# Substitutions in a minibinder against cytidine deaminase

The target was the CMP/dCMP-type deaminase domain of cytidine deaminase from Haemophilus influenzae.

Target sequence: DHQDDLINQAILAANQSHCPYSNSPHGIAILFKNGDMVTGRYAENAAFNPSLPALQTALNFAYLNDKKLSDIERIVMAEKALKLSHKTMAETLLSTLTSVELEYYSL

Starting minibinder sequence: PDEFKDILREVREKGATEEDIEEIVERLRELRKAQAAFGIEIAEDLGGDRDPALLERWRRGLEIILRLEEGLLRKIREMLREAMRQQ

Predicted structure:
Amino acid sequence: DHQDDLINQAILAANQSHCPYSNSPHGIAILFKNGDMVTGRYAENAAFNPSLPALQTALNFAYLNDKKLSDIERIVMAEKALKLSHKTMAETLLSTLTSVELEYYSL
Amino acid sequence: PDEFKDILREVREKGATEEDIEEIVERLRELRKAQAAFGIEIAEDLGGDRDPALLERWRRGLEIILRLEEGLLRKIREMLREAMRQQ
Repeated sequence: DHQDDLINQAILAANQSHCPYSNSPHGIAILFKNGDMVTGRYAENAAFNPSLPALQTALNFAYLNDKKLSDIERIVMAEKALKLSHKTMAETLLSTLTSVELEYYSL
Repeated sequence: PDEFKDILREVREKGATEEDIEEIVERLRELRKAQAAFGIEIAEDLGGDRDPALLERWRRGLEIILRLEEGLLRKIREMLREAMRQQ
């Protein structure tokens, strides 16, 4: 849905990715029950590993904004998975933290 | 493209020992630690010293997330063991 604001925010975060090595951008947008949002972009290290995944970035912004995991309503990942995909790892981490399932938008 | 899915498939198809599974989990643990350290380094390099309190909160949040990721590591170990049993 082109008018889905949360999907658009995940796409914007993905487009801000720093991924010169994998050329596989991804971003996360989190919508909270009160209507607030945070995003996280993906950033790669020159060594490829360790690279900072977008989910960890978004979760840390949630923490900085005093959000709890129970406040989450939706989570969207937008990703262009040319050489690398973070989908399964993000889904697995989320499954240990919340009942909210990851929504995935392929770029 | 999705390395973890590939690892699960390989364990299911070719088998693994308990030692192999623990090695994979420990490599992932070290990777997650390194990712958190990189996240702190980025904030420091991008001018985090202009707001030391915000940088400290950012660092603390990454440490909290790393602790939450112990649940991820336990889940991954379970998934790898299940794949091993299906060989």

All structures and binding effects described here were predicted by computation, and none was measured.

## The binder's N-terminus and third helix

The first variant combined p.Phe4Leu/p.Ile64Trp. In the starting design, binder Phe4 lay against target Thr88 and Met89, and binder Ile64 against target Tyr63. The variant outperformed the start in silico and became the reference, the design on which further substitutions were made and judged. Leu4 kept the old contacts and added target Thr92, while Trp64 spanned target Tyr63 and Leu69. Broader hydrophobic packing probably helped, although neither substitution could be credited alone.

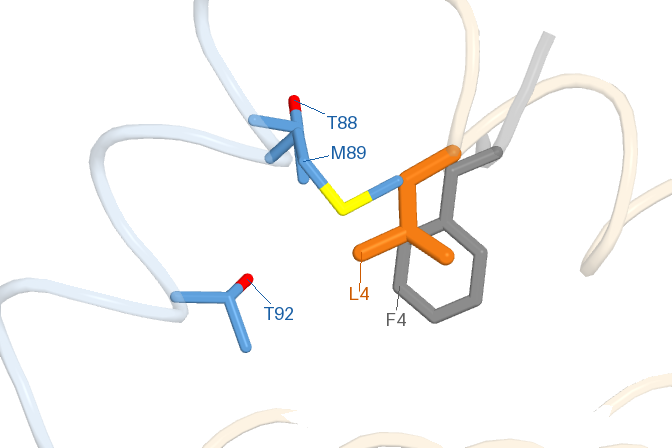
The p.Phe4Leu site, with the old side chain in gray, the new one in orange, and target Thr88, Met89 and Thr92 in blue. Each close-up shows one of several predicted models, with close polar atoms joined by dashes; the text follows the consensus of the predictions, so the two can differ.

In p.Asp2Val, the binder gave up an aspartate that touched target Ser85 and hydrogen-bonded to the side chain and backbone of target Thr88. The change was computed to be neutral and was not kept. Val2 made no steady contact, but binder Glu3 gained a hydrogen bond to the backbone of target Ser85, so a rearranged terminus may have compensated.

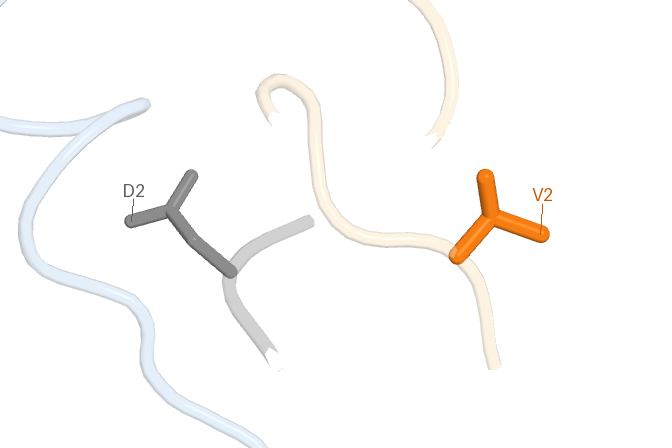
The p.Asp2Val site, with the old binder laid onto the new pose and no target residue near enough to draw.

Binder Arg57, replaced in p.Arg57Lys, rested on target Leu64, hydrogen-bonded to its backbone and formed a salt bridge with target Asp66. Predicted binding was about the same, and the reference stood. Lysine, also long and positively charged, reproduced these interactions and touched target Tyr63 as well.

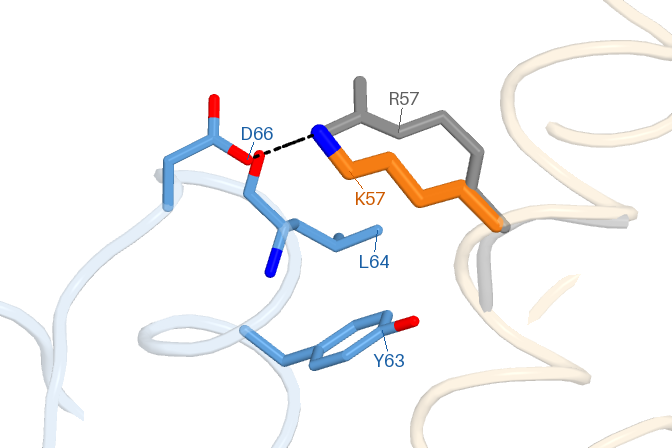
The p.Arg57Lys substitution beside target Tyr63, Leu64 and Asp66.

The substitution p.Leu62Met altered a third-helix residue that packed against target Asn60. This variant was expected to be a stronger binder and became the reference. Met62 still met Asn60, while binder Phe38 gained contacts with target Ala43 and Leu52. The flexible, unbranched methionine may have let the neighboring helix settle more closely onto the target.

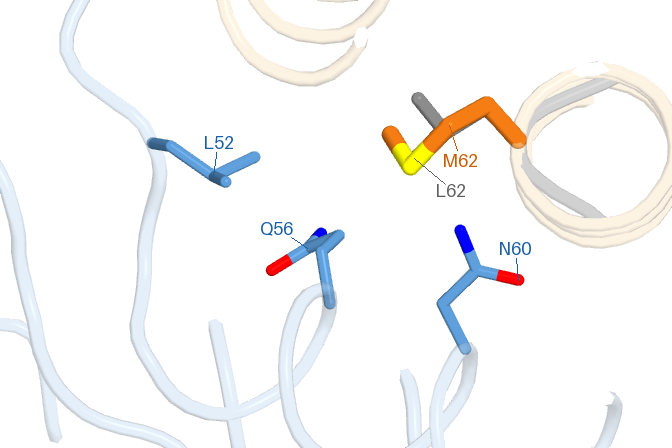
The p.Leu62Met substitution with target Leu52, Gln56 and Asn60.

## Around target Pro50 and Gln56

Binder Gln35 lay against target Pro50 and Pro53 and hydrogen-bonded to the backbone of target Ser51. Its replacement, p.Gln35Tyr, performed like the reference in silico and was set aside. Tyrosine packed against the same loop residues without the hydrogen bond, suggesting that aromatic contact with the prolines roughly repaid the lost polar interaction.

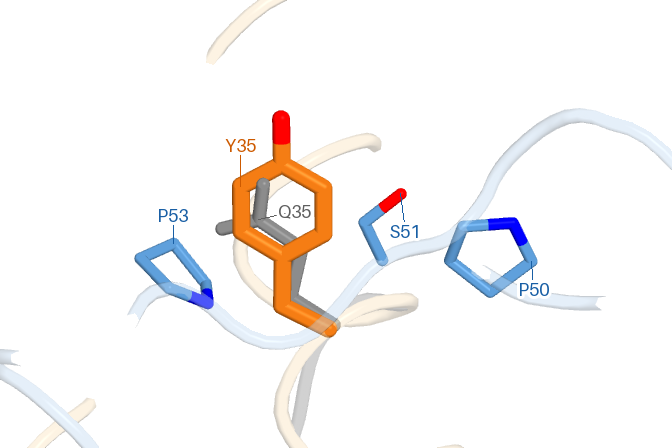
The p.Gln35Tyr substitution beside target Pro50, Ser51 and Pro53.

The pair p.Ala34Met/p.Ile76Trp changed binder residues that touched target Pro50 and Met89, respectively. It was computed to be unfavorable and was dropped. Met34 stayed on Pro50, but Trp76 found no steady partner, and binder Leu72 also lost target Met89, although binder Leu28 gained it. A bulky indole may have disturbed that hydrophobic patch, but the two substitutions were not tested separately.

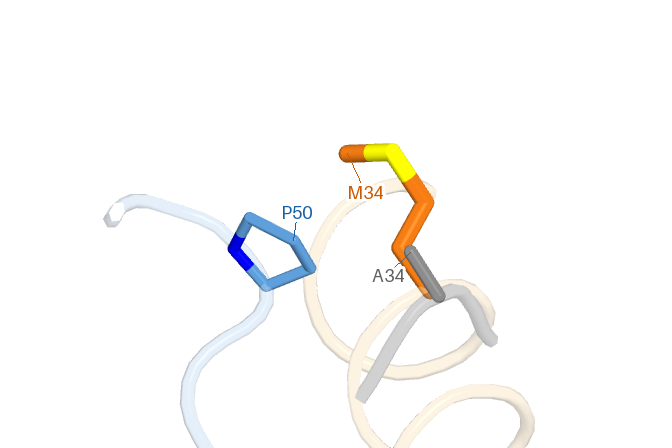
The p.Ala34Met substitution next to target Pro50.

With p.Glu69Gln, an amide replaced the binder carboxylate that hydrogen-bonded to target Gln56. The variant underperformed by a wide margin in silico and was discarded. Its complex could not be modelled with confidence, so no new contacts could be assigned. Because the two side chains are nearly equal in size, the charge or the hydrogen-accepting ability of glutamate was probably what mattered.

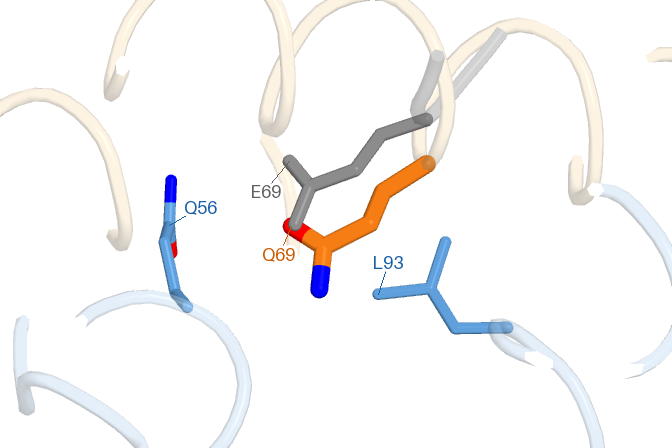
The p.Glu69Gln site with target Gln56 and Leu93.

## The target helix around Tyr63 and the interface margins

The substitution p.Trp64Leu shrank the binder side chain that spanned target Tyr63 and Leu69. Little change in binding was predicted, and tryptophan was retained. The new leucine touched only Tyr63, while binder Gln35 gained a hydrogen bond to target Gln56. The large ring thus appeared dispensable, at least with another hydrophobic residue in its place.

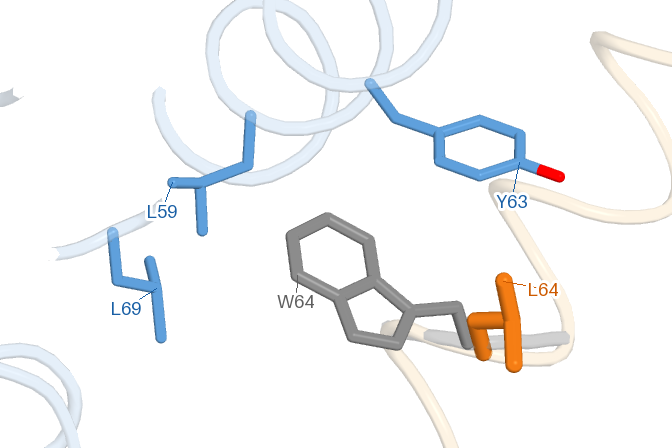
The p.Trp64Leu substitution among target Leu59, Tyr63 and Leu69.

Before p.Trp58Arg, binder Trp58 covered target Asn60, Phe61 and Leu64, and its backbone hydrogen-bonded to Asn60. The exchange was computed to be neutral, leaving the reference in place. Arg58 kept the backbone bond, which needs no particular side chain, but packed only against target Leu64. Binder Leu46 picked up target Phe61, perhaps offsetting the lost ring.

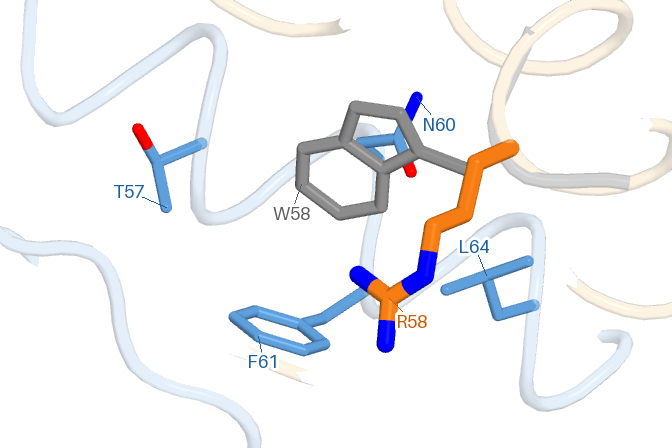
The p.Trp58Arg substitution with target Thr57, Asn60, Phe61 and Leu64.

Next, p.Arg57Leu removed the charge from binder Arg57, which in this reference touched target Leu64 and bonded to its backbone. The variant roughly matched the reference in silico and was not adopted. Leu57 lay against target Tyr63 and Leu64 without the hydrogen bond, implying that nonpolar contact served about equally well.

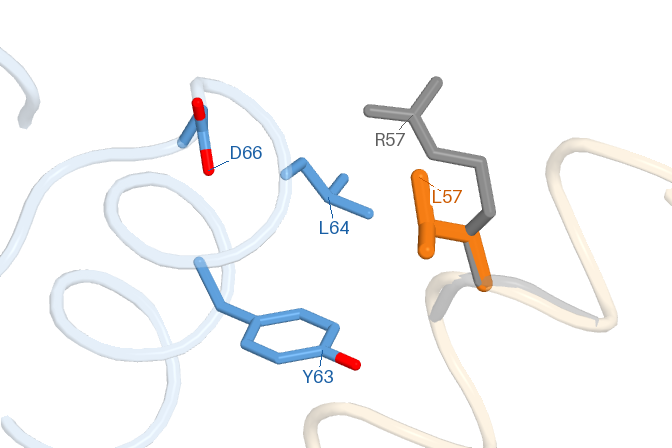
The p.Arg57Leu substitution near target Tyr63, Leu64 and Asp66.

Near the end of the third helix, p.Met79Tyr replaced a binder methionine that only grazed target Thr92. Predicted affinity hardly moved, so methionine stayed. Tyrosine made equally slight contact, and the position probably lay too far out for a ring to bury useful surface.

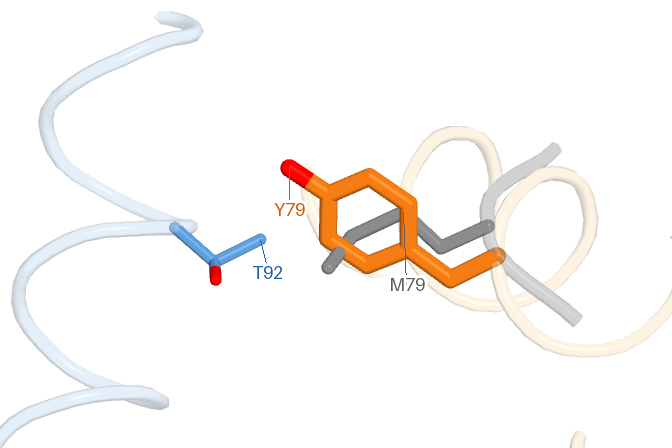
The p.Met79Tyr substitution beside target Thr92.

In the second helix, p.Lys33Arg changed a binder residue with no steady target contact. It was computed to be neither favorable nor unfavorable and was not carried forward. Arg33 likewise found no partner. Some contacts shifted elsewhere, but exchanging similar charges off the interface presumably mattered little.

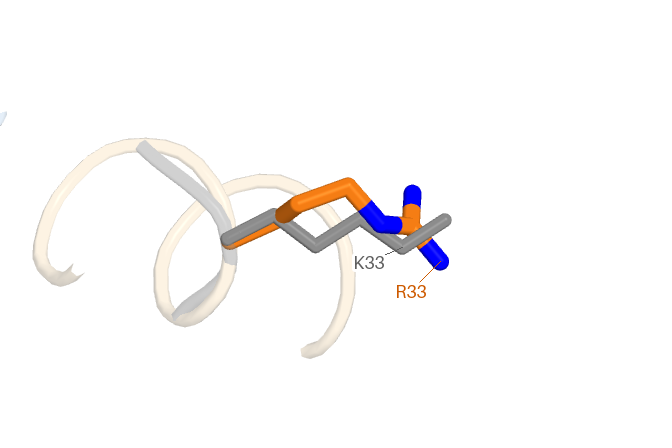
The p.Lys33Arg site, with no target residue close enough to draw.

An aromatic ring was introduced by p.Arg57Tyr, in place of the binder arginine that touched target Leu64 and bonded to its backbone. This variant was expected to bind about as well as the reference, which was retained. Tyr57 packed against target Tyr63 and Leu64 and hydrogen-bonded to target Asp66, apparently trading one polar interaction for another of similar worth.

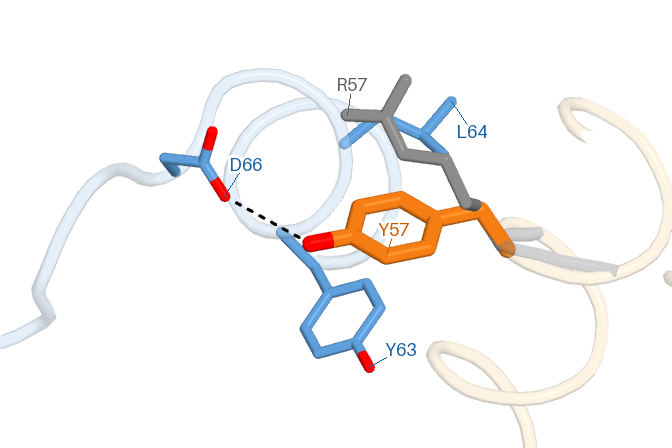
The p.Arg57Tyr substitution with target Tyr63, Leu64 and Asp66.

The substitution p.Gly47Val added a side chain where the binder's second helix had made no steady target contact. It slightly outperformed the reference in silico and was carried forward. Val47 only brushed target Phe61, while binder Leu46 reached target Arg41 and binder Arg57 bonded to the backbone of target Tyr63. The small gain may have come from these adjustments as much as from the valine's own contact.

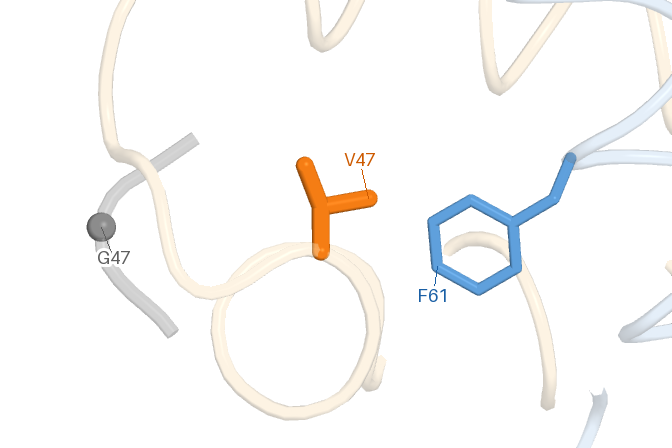
The p.Gly47Val substitution near target Phe61, with the old binder laid onto the new pose.

In the adjoining binder loop, p.Asp49Glu lengthened an acidic residue that lacked a steady target partner. The computed effect was negligible, and aspartate remained. Glu49 did not engage the target either, which probably explained the tolerance, even though binder Gln35 lost its bond to the backbone of target Ser51.

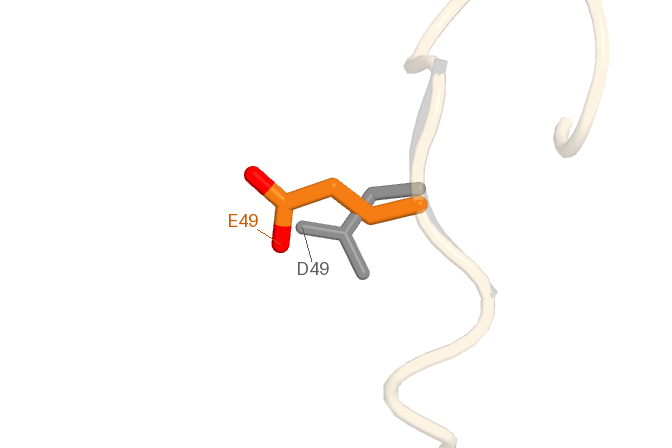
The p.Asp49Glu site, with no target residue within drawing range.

Binder Gly61, changed in p.Gly61Leu, sat in the third helix in light contact with target Asn60 and Tyr63. The variant was expected to be a far weaker binder and was rejected. Leu61 pressed against target Tyr63 and Leu64, while binder Arg57 lost its bond to the backbone of the latter. Binder Leu31 and Leu46 also parted from target Asn49 and Arg41, respectively. Glycine probably allowed the helices to approach closely, so that a larger side chain acted as a wedge despite making contacts of its own.

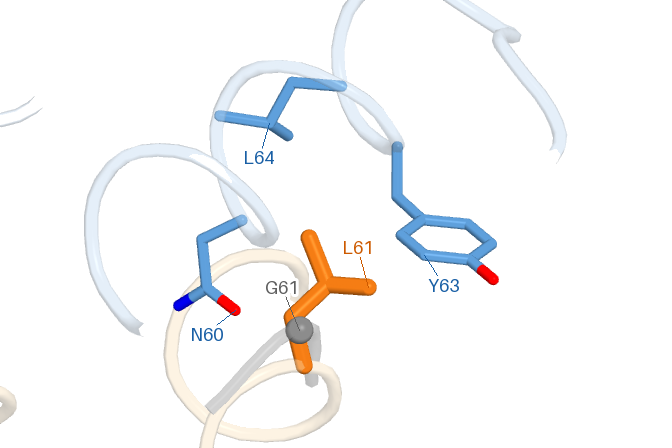
The p.Gly61Leu substitution among target Asn60, Tyr63 and Leu64.

The substitution p.Arg57Asn shortened binder Arg57, which now touched target Leu64, bonded to the backbones of target Tyr63 and Leu64, and formed a salt bridge with target Asp66. The variant was on a par with the reference in silico and was not kept. Asn57 merely skimmed Tyr63 and Leu64, and binder Glu41 gained a hydrogen bond to target Asn49. Together with the earlier replacements, this suggested that the arginine's interactions added little net benefit, as is common for polar contacts that compete with water.

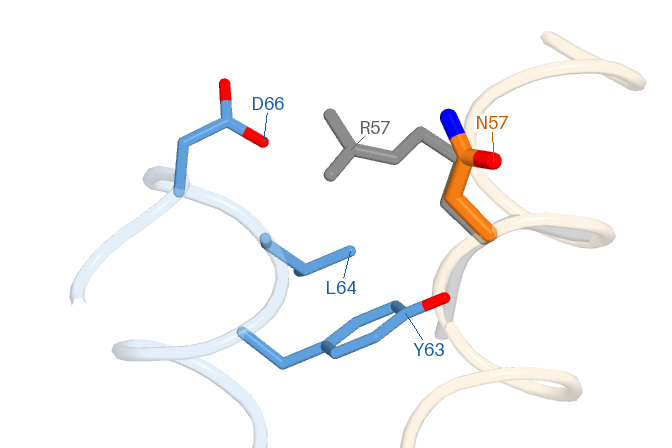
The p.Arg57Asn substitution near target Tyr63, Leu64 and Asp66.

The pair p.Asp2Gln/p.Arg57Trp altered both the binder aspartate that engaged target Ser85 and Thr88 and the arginine that engaged target Tyr63, Leu64 and Asp66. It underperformed in silico, and the reference stood. Gln2 made no steady contact, Trp57 touched only Tyr63, and binder Pro1 and Glu3 lost their backbone bonds to target Ser85. Each position had tolerated other substitutions singly, so the cost could have arisen from either new side chain or from loosening both sites together.

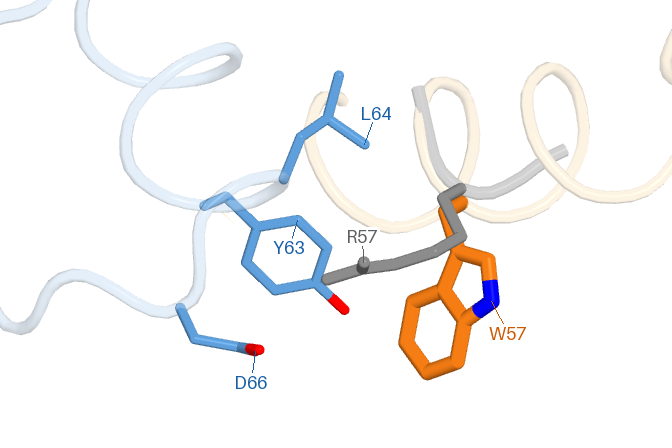
The p.Arg57Trp substitution with target Tyr63, Leu64 and Asp66.

## The whole interface

The best design carried p.Phe4Leu/p.Gly47Val/p.Leu62Met/p.Ile64Trp. It was expected to be a far stronger binder than the start, and its interface was modelled with confidence.

Final sequence: PDELKDILREVREKGATEEDIEEIVERLRELRKAQAAFGIEIAEDLVGDRDPALLERWRRGMEWILRLEEGLLRKIREMLREAMRQQ

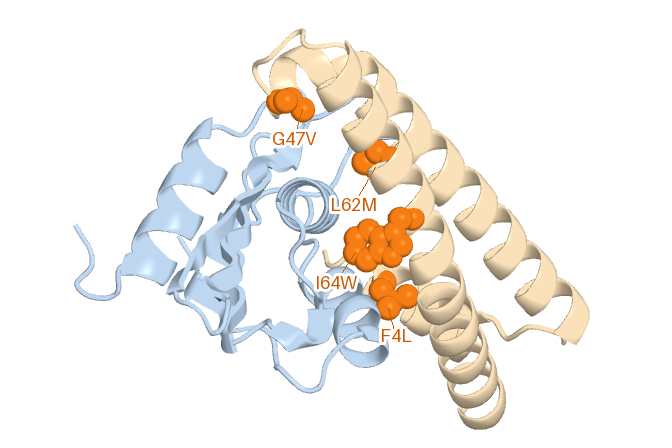
The final complex, with the target in pale blue, the binder in pale orange and the side chains that differ from the start as orange spheres.

The predictions favored a binder whose third helix lay close along the target helix running from Gln56 to Leu64. The clearest preferences were for glutamate at binder position 69, facing target Gln56, and glycine at position 61, where room appeared scarce. Methionine was preferred to leucine at binder position 62, and valine slightly to glycine at 47. Binder Leu4 and Trp64 were favorable together, although leucine served about as well at 64.

Hydrophobic packing surrounded this center in the model. Binder Phe38 covered the target surface around Ala43 and Pro50, binder Ile65 met target Leu59, and binder Leu68, Leu72 and Ile76 lined the target helix from Met89 to Leu97. These roles were inferred from structure, since none of these residues was substituted alone. Binder position 57 accepted varied chemistry, and single substitutions at 2, 33, 35, 49, 58 and 79 made little difference.

The predictions argued most strongly against neutralizing binder Glu69 or adding bulk at Gly61. They also disfavored enlarging positions 34 and 76 together, and the paired change at 2 and 57 that came with the loss of backbone pairing to target Ser85.